# Replacements in a nanobody modelled against ribosomal protein L7ae

The target is 50S ribosomal protein L7ae from Oscillospiraceae, and the binder is a nanobody. Every structure and outcome here comes from computer prediction, with nothing measured at the bench.

Target sequence: MKNSKRRWRKVNDRLLNFLGLCRRAGKMKIGCDTVIESVELKNAKLVLLANDISENTKKKVISAISGTTYEILDYSKDELSFALGKTCAVLSVEDEGFAKKLSELISNKGGTLND

Starting design: EVQLLESGGGLVQAGDSLRLSCAASGRTRSIRGMGWFRQAPGKEREFVAAIHWRFGDTYYADSVKGRFTISRDNAKNTVYLQMNSLKPEDTAIYYCAALTTVNGNSFYNEKSYNYWGQGTQVTVSS

Backbone model:
């Protein structure tokens, strides 16, 4: 059964909006094998994972990215895919400026804990 | 920004067990992993164990595999080190440390850790 229901995402999600900007600027690679290649070529500056990434894919990616920083986002594969217009469980950021800003946004994105 | 407070050290006999705790406070949302290192007199500080904060994946030095277990309680911002079958060579100051960024090598690498506790002494007599 395919989920055909539309789901609203918060309009002012700054992290998702900036990920979209990064993709439109041509500074992003998407997909497990593509991201691994991005790391092997030393182009990846940051690797981002959906919070529901399969265990198998997680292990494959993390074992291959020994020197590259990674983060787990508070977004599902479906949420990332919707925001980026392409199926996405894992992506790499290939620009230092975007990687730095994304890291800041990720560090500042809220839970209910200490500011 | 992040403060780490170790507890649970002490004097025990070989074969005994001991449980160390490390409570994090401050900007704990920045934590991506936590680990334990130890330094025996006259030796360099060495990696013992670490845990990925969100995924719960664990990492151990070969010298402690099967004897030590790292675990976490995210609600209490606390990591634990259960040390079983202690040996005199486990005698050291044990330091808790926290990572704010991770890669595939971060957990083992002392230089990757951003915050450190003051340490707790573990002494294992023969």
């Amino acid at each position: 059964m395919k989920n055909s229901k539309r789901r609203w995402r918060k309009v002012n999600d700054r992290l998702l909006n900036f990920l979209g900007l990064c993709r439109r600027a041509g500074k992003m690679k998407i997909g497990c094998d593509t991201v691994i290649e991005s790391v092997e070529l030393k182009n990846a500056k940051l690797v981002l994972l959906a919070n529901d990434i399969s265990e198998n894919t997680k292990k494959k990616v993390i074992s291959a990215i020994s020197g590259t920083t990674y983060e787990i986002l508070d977004y599902s594969k479906d949420e990332l895919s919707f925001a980026l217009g392409k199926t996405c469980a894992v992506l790499s950021v290939e620009d230092e400026g975007f990687a730095k800003k994304l890291s800041e946004l990720i560090s500042n994105k809220g839970g209910t804990l200490n500011d | 920004e992040v403060q780490l407070l170790e507890s649970g050290g002490g004097l025990v006999q070989a074969g005994d067990s001991l449980r160390l705790s490390c409570a994090a406070s401050g900007r704990t949302r920045s934590i991506r992993g936590m680990g334990w290192f130890r330094q025996a007199p006259g030796k360099e500080r060495e990696f013992v164990a670490a845990i990925h904060w969100r995924f719960g994946d664990t990492y151990y030095a070969d010298s402690v595999k099967g004897r030590f277990t790292i675990s976490r309680d995210n609600a209490k911002n606390t990591v634990y080190l259960q040390m079983n079958s202690l040996k005199p060579e486990d005698t050291a100051i044990y330091y808790c440390a926290a990572l704010t960024t991770v890669n595939g090598n971060s957990f083992y690498n002392e230089k990757s850790y951003n915050y450190w506790g003051q340490g707790t002494q573990v002494t294992v007599s023969s």

Numbering is sequential along each chain, without an antibody scheme.

The starting design sits against a target strand and the loop before it. In CDR3, Thr101 rests on target Thr69, Val102 pairs its backbone with target Tyr70, and residues 103 to 105 follow the loop around target Ser66. In CDR2, His52 touches target Tyr70, Arg54 reaches target Ile72 and Asp74, and Phe55 lies against target Lys58, Ile62 and Ile72. Binder Asp57 forms a salt bridge with target Lys58, although the like-charged target Glu55 is close. CDR1 adds a salt bridge from Arg32 to target Glu71.

## Step 1

With p.Phe107Tyr, p.Asn109Asp and p.Lys111Asp in CDR3, predicted affinity is about the same. Binder Phe107 only grazes target Tyr70, whereas tyrosine hydrogen-bonds to it. Binder positions 109 and 111 have no lasting target contact before or after. The starting design is kept.

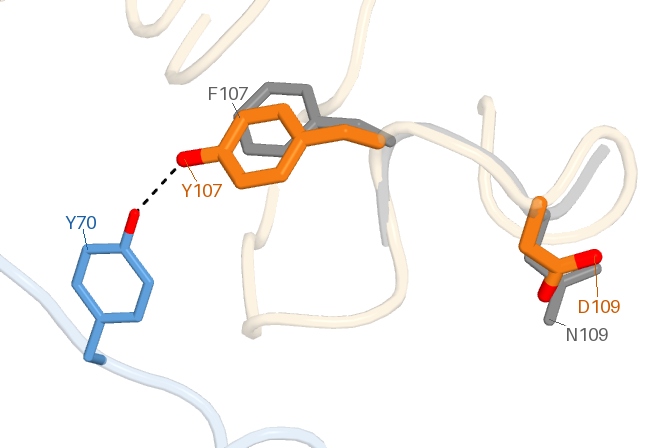
Binder p.Phe107Tyr and p.Asn109Asp with target Tyr70; close-ups show old side chains in gray, new ones in orange and target residues in blue. These views use one predicted model apiece and draw its polar contacts as dashes; some don't hold up in repeat predictions, and the text doesn't count them.

## Step 2

Combining p.Asn103Ser, p.Asn105Glu and p.Phe107Tyr in CDR3 makes computed binding go up. Where asparagine only rests on the loop, binder Ser103 hydrogen-bonds to the backbone of target Ser66. Glu105 keeps a backbone bond to that serine, adds another hydrogen bond to it and reaches target Gly67. Tyr107 again bonds to target Tyr70, while Arg54 loses its bond to the target Ile72 backbone.

The added polar contacts may explain the gain, though no replacement is tested alone. This becomes the best design so far.

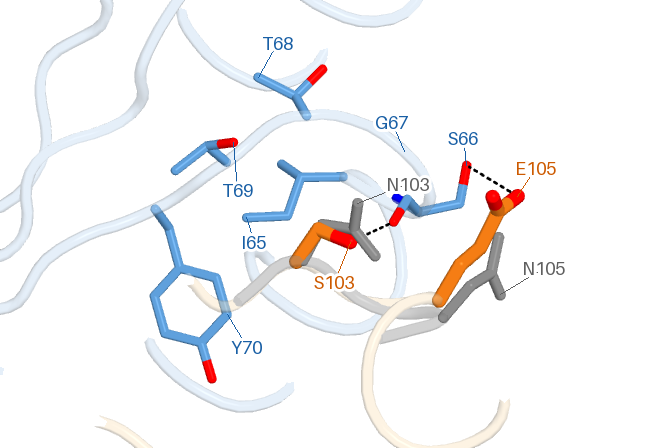
Binder p.Asn103Ser and p.Asn105Glu beside target residues Ile65 to Tyr70.

## Step 3

After p.Tyr59Phe in CDR2, computed binding is essentially unchanged. The tyrosine brushes target Ile62 and Tyr70, and phenylalanine brushes only Ile62. The hydroxyl seems to matter little at this edge of the interface, and the replacement is not kept.

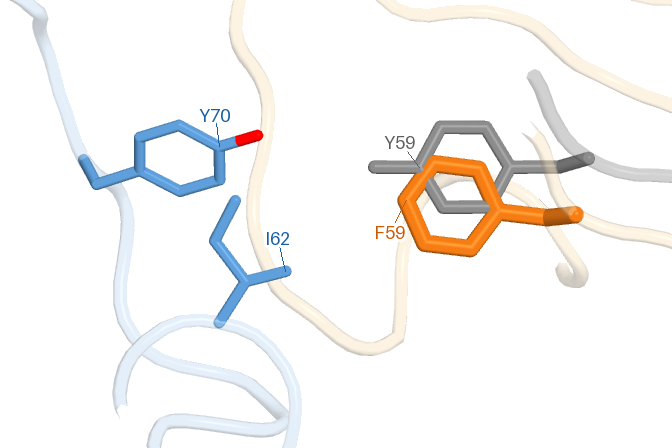
Binder p.Tyr59Phe near target Ile62 and Tyr70.

## Step 4

The pair p.Phe55His and p.Tyr107Phe gives a far lower predicted affinity. The variant cannot be placed reliably, so its contacts are unknown. Histidine puts a polar ring where binder Phe55 lies against target Lys58 and Ile72, and Phe107 lacks the hydroxyl that bonds to target Tyr70. Either could contribute, and both are dropped.

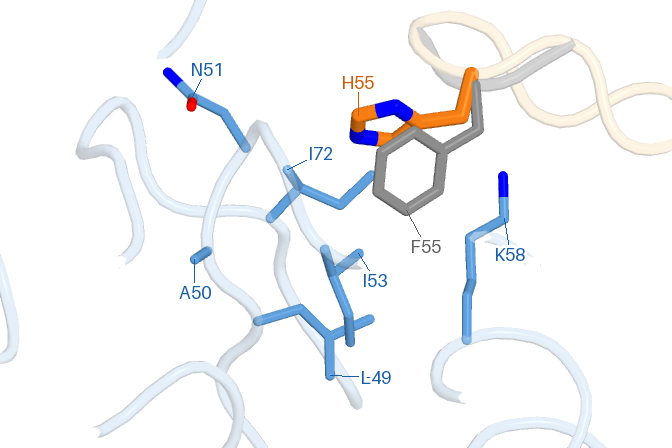
Binder p.Phe55His near target Lys58 and Ile72, with the variant laid onto the earlier design's pose.

## Step 5

With p.Glu105Leu alone, computed binding goes down. Leucine preserves the backbone bond to target Ser66 and the contact with Ser66 and Gly67, but its side chain cannot hydrogen-bond. Losing that extra bond to Ser66 is the likely cost, so binder Glu105 stays.

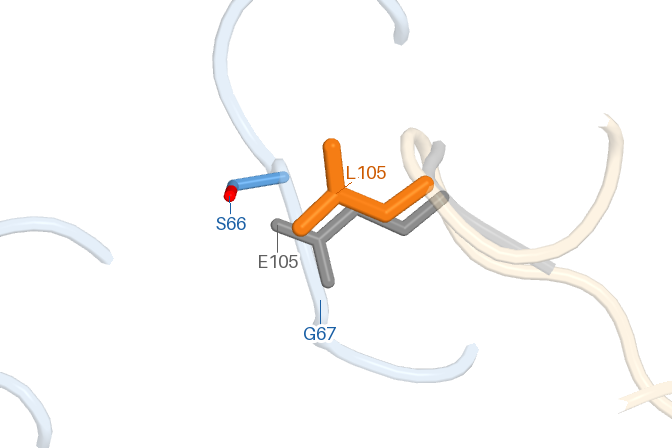
Binder p.Glu105Leu beside target Ser66 and Gly67.

## Step 6

Introducing p.Phe55Val in CDR2 and p.Thr101Arg in CDR3 leaves predicted affinity much higher. Valine gives up the ring's contact with target Lys58 but still touches target Ile72. Arginine rests on target Thr69, as threonine does. Binder Arg54 regains its bond to the target Ile72 backbone and loses its salt bridge with target Asp74.

A smaller residue at 55 may let CDR2 settle against the strand, but the contacts do not account for so large a gain or divide the credit. Both replacements enter the best design so far.

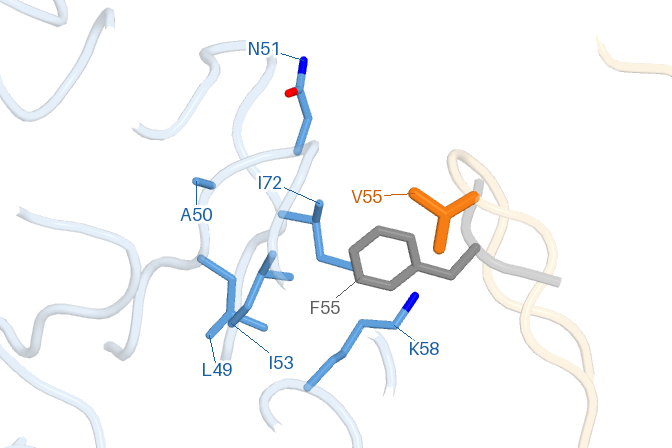
Binder p.Phe55Val near target Ile53, Lys58 and Ile72.

## Step 7

When p.Arg32Thr, p.Val102Tyr and p.Glu105Tyr are made together, computed binding goes down sharply, and no dependable pose emerges. Threonine cannot reproduce the salt bridge from binder Arg32 to target Glu71, and is probably too short for its hydrogen bond to target Ser107. The tyrosines add bulk where the binder's backbone meets target Tyr70 and Ser66. These effects cannot be separated, and none of the replacements is kept.

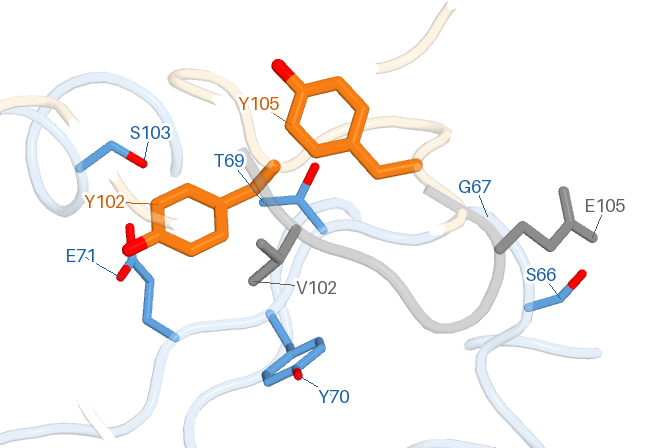
Binder p.Val102Tyr and p.Glu105Tyr near target Ser66 and Tyr70, with the variant laid onto the earlier design's pose.

## Step 8

For p.Asp57Tyr with p.Gly104Ser, predicted affinity is far lower, and the placement is uncertain. Tyrosine removes the charge that pairs with target Lys58, along with any repulsion from target Glu55. Serine adds a small polar side chain where binder Gly104 bonds to the target Ser66 backbone. The lost salt bridge is one possible cause. Both replacements are discarded.

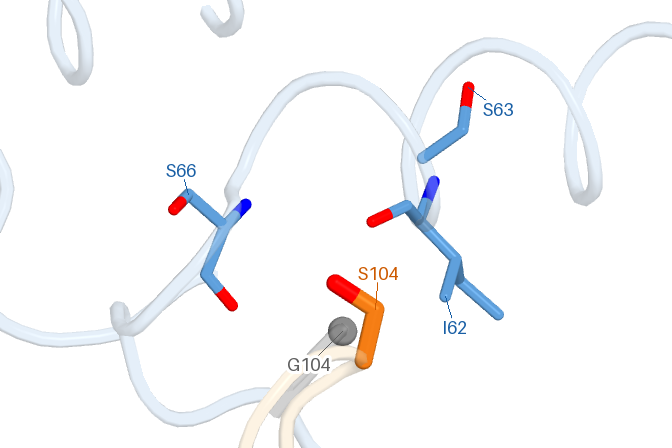
Binder p.Gly104Ser near target Ile62, Ser63 and Ser66, with the variant laid onto the earlier design's pose.

## Step 9

Pairing p.Val55Leu with p.Glu105Arg sends computed binding far down, leaving no trustworthy pose. Leucine lengthens the side chain touching target Ile72, and arginine reverses the charge beside target Ser66. There are no new contacts from which to judge either, so binder Val55 and Glu105 remain.

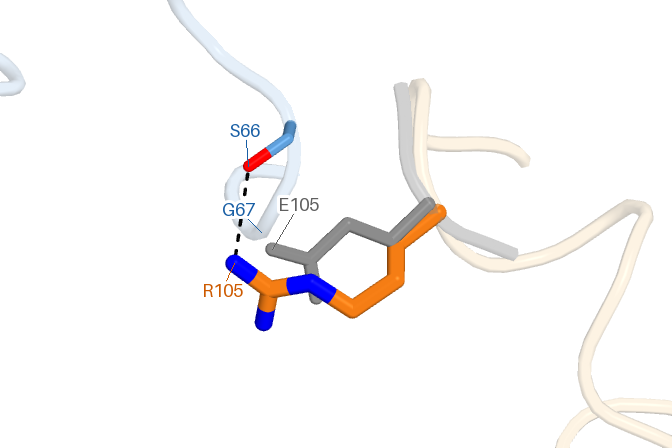
Binder p.Glu105Arg with target Ser66 and Gly67.

## Step 10

On its own, p.Ser103Tyr makes predicted affinity much lower, and the binder has no reliable position. Binder Ser103 sits against target Gly67 and bonds to the target Ser66 backbone. A large ring probably does not fit so close to the loop. Serine is retained.

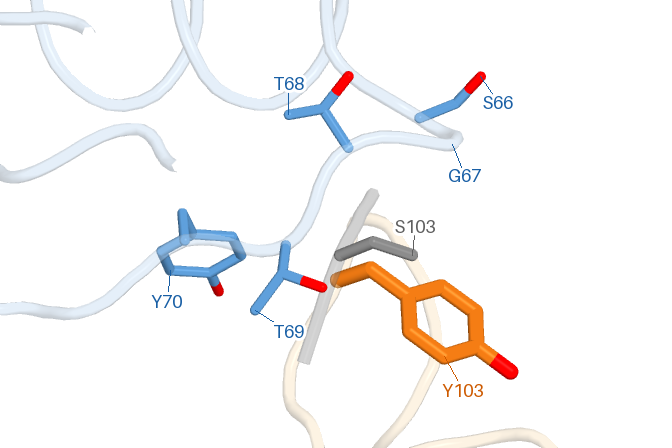
Binder p.Ser103Tyr beside target residues Ser66 to Tyr70.

## Step 11

With p.Gly104Leu in CDR3, computed binding goes up. Glycine offers only a backbone bond to target Ser66. Leucine keeps it and also nestles against target Ile62, Ser63 and Ser66, at the end of a helix. Covering that partly nonpolar surface probably supplies the gain.

Elsewhere, binder Arg32 gains a bond to the backbone of the target's Ser103, and binder Glu105 loses its backbone bond to target Ser66. Leu104 joins the best design so far.

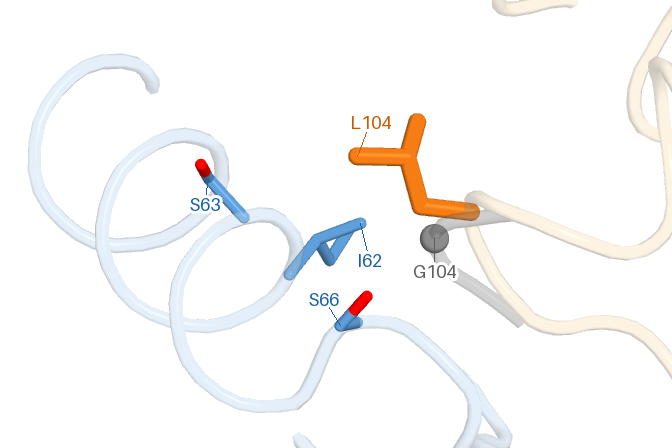
Binder p.Gly104Leu against target Ile62, Ser63 and Ser66.

## Step 12

The single replacement p.Arg32Thr in CDR1 gives a far lower predicted affinity. Arginine links a target strand and helix, forming a salt bridge with Glu71 and hydrogen bonds to Ser107 and the Ser103 backbone. Threonine merely skims Glu71. Binder Glu105 recovers its backbone bond to target Ser66, but this apparently cannot offset the lost network. Arg32 stays.

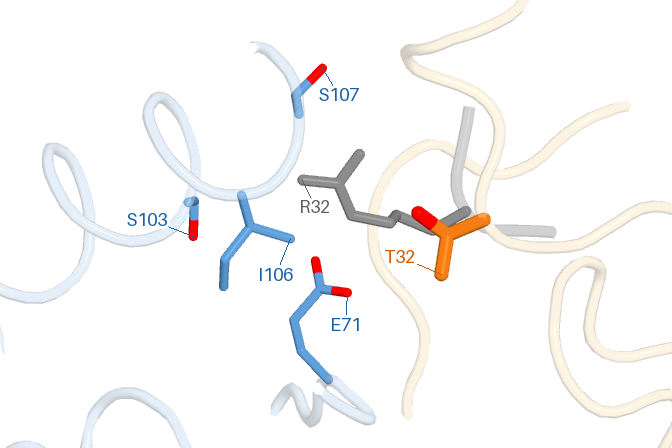
Binder p.Arg32Thr near target Glu71, Ser103, Ile106 and Ser107.

## Step 13

Under p.Val55Lys and p.Ser103His, computed binding goes down steeply, with no credible pose. Lysine brings a positive charge beside the nonpolar target Ile72 and near target Lys58. Histidine puts a ring where serine touches target Gly67 and Thr68. Crowding would agree with step 10, though lysine may share the blame. Neither is carried forward.

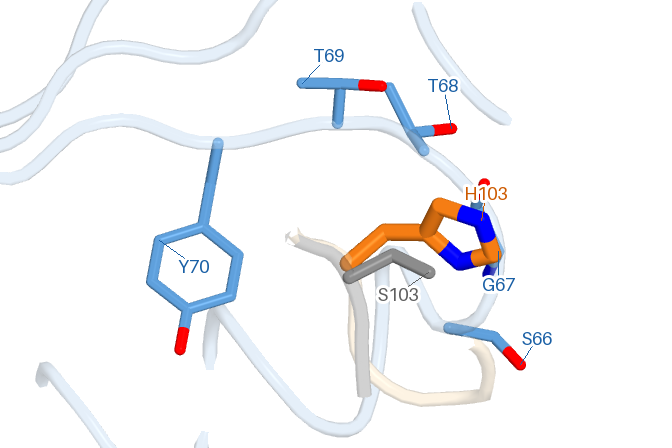
Binder p.Ser103His beside target residues Ser66 to Tyr70, with the variant laid onto the earlier design's pose.

## Step 14

Predicted affinity after p.Leu104Gly and p.Glu105Asp is much lower. Glycine keeps the backbone bond to target Ser66 but uncovers target Ile62 and Ser63. Aspartate makes only a backbone bond to Ser66, losing glutamate's side-chain bond and its contact with target Gly67. Its charge is the same, so reach may matter, but removing leucine also undoes step 11. Both are set aside.

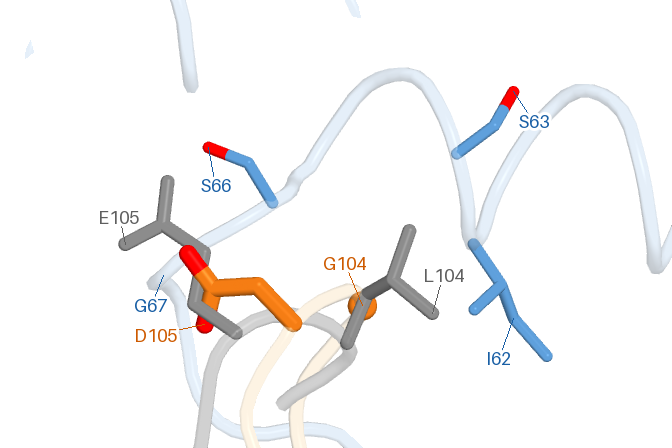
Binder p.Leu104Gly and p.Glu105Asp near target Ile62, Ser63, Ser66 and Gly67.

## Step 15

Following p.Arg29Asn in CDR1, computed binding holds about level. Arginine bonds to target Ser107 and the Gly111 backbone, and forms a salt bridge with target Asp115. Asparagine contacts only Ser107. The contacts near the target's chain end thus seem dispensable, perhaps because that end is mobile. Arg29 is left in place.

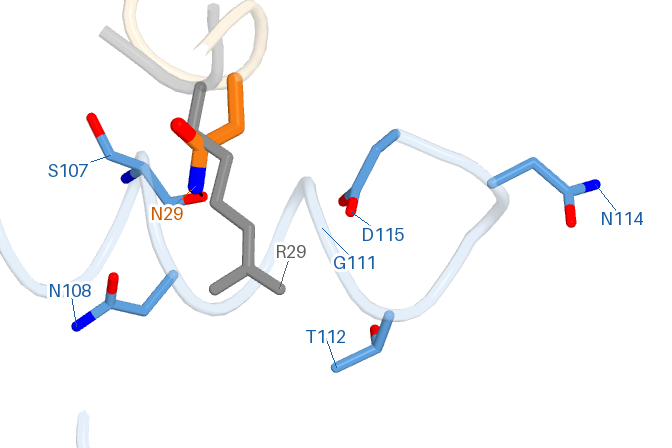
Binder p.Arg29Asn near target Ser107, Gly111 and Asp115.

## Step 16

With p.Arg32Phe and p.Arg54Trp, predicted affinity is far lower, and the complex cannot be modelled with confidence. Phenylalanine cannot make the salt bridge to target Glu71 or the side-chain hydrogen bonds to the helix. Tryptophan displaces the arginine that bonds to the target Ile72 backbone. Step 12 suggests that losing binder Arg32 could suffice, so the effect of tryptophan is unknown. Both arginines are kept.

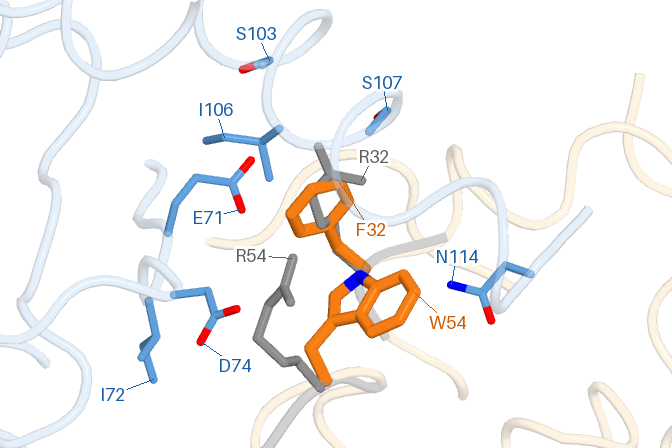
Binder p.Arg32Phe and p.Arg54Trp near target Glu71, Ile72 and Ser107, with the variant laid onto the earlier design's pose.

## Step 17

The pair p.Val55Leu and p.Glu105Arg is repeated with Leu104 present, and computed binding goes down. The drop is milder than in step 9 and a pose survives, perhaps steadied by Leu104. Binder Leu55 touches target Lys58 as well as Ile72. Arg105 keeps glutamate's contacts and adds a backbone bond to target Ser66, while binder Arg54 regains its salt bridge with target Asp74. These added contacts do not explain the loss, and the pair is not kept.

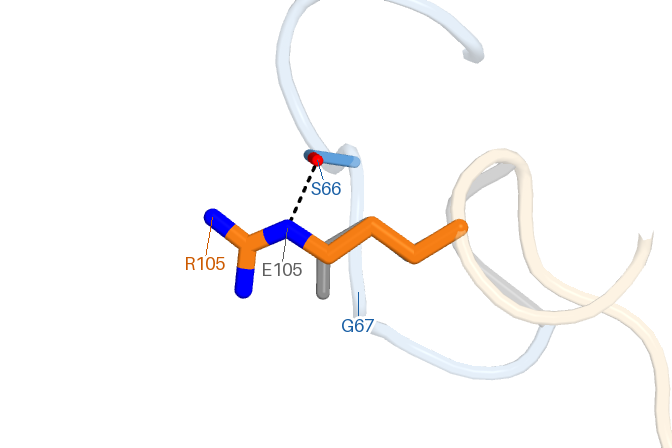
Binder p.Glu105Arg next to target Ser66 and Gly67.

## The final design

The best design overall comes from step 11 and carries p.Phe55Val, p.Thr101Arg, p.Asn103Ser, p.Gly104Leu, p.Asn105Glu and p.Phe107Tyr. Its predicted affinity is far higher than at the start, and its interface is modelled with confidence.

Final sequence: EVQLLESGGGLVQAGDSLRLSCAASGRTRSIRGMGWFRQAPGKEREFVAAIHWRVGDTYYADSVKGRFTISRDNAKNTVYLQMNSLKPEDTAIYYCAALTRVSLESYYNEKSYNYWGQGTQVTVSS

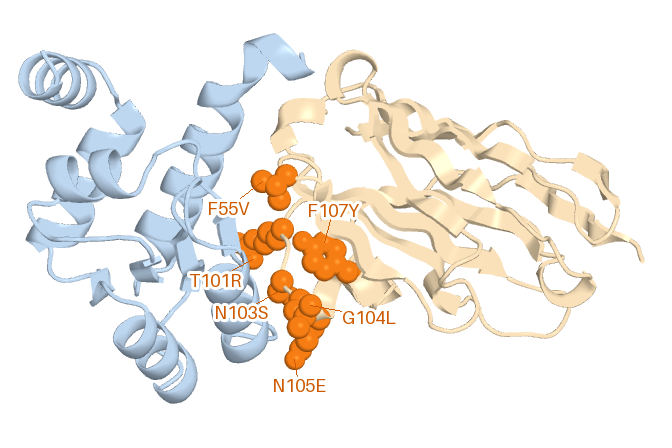
The whole final complex, with the target in pale blue, the binder in pale orange and side chains that differ from the start as orange spheres.

## What this target wants from a binder

The predictions favor a CDR3 that follows the target's Ser66 to Tyr70 stretch, with Val102 pairing its backbone to Tyr70. Binder position 103 suits a small residue such as serine, 104 a hydrophobic leucine covering target Ile62, and 105 a glutamate that hydrogen-bonds to target Ser66. In CDR1, they strongly favor the long, positive Arg32 that links target Glu71 to the neighbouring helix.

Support is less direct for a compact Val55 on target Ile72, Arg101 on target Thr69, Tyr107 bonded to target Tyr70, Arg54 at the target Ile72 backbone and Asp57 opposite target Lys58, since none is varied alone. Binder positions 29 and 59 tolerate the replacements tried.

The predictions argue against rings at binder position 103, against giving up the arginine at 32 or the leucine at 104, and against a purely nonpolar side chain at 105. Extra contacts alone do not ensure a higher predicted affinity.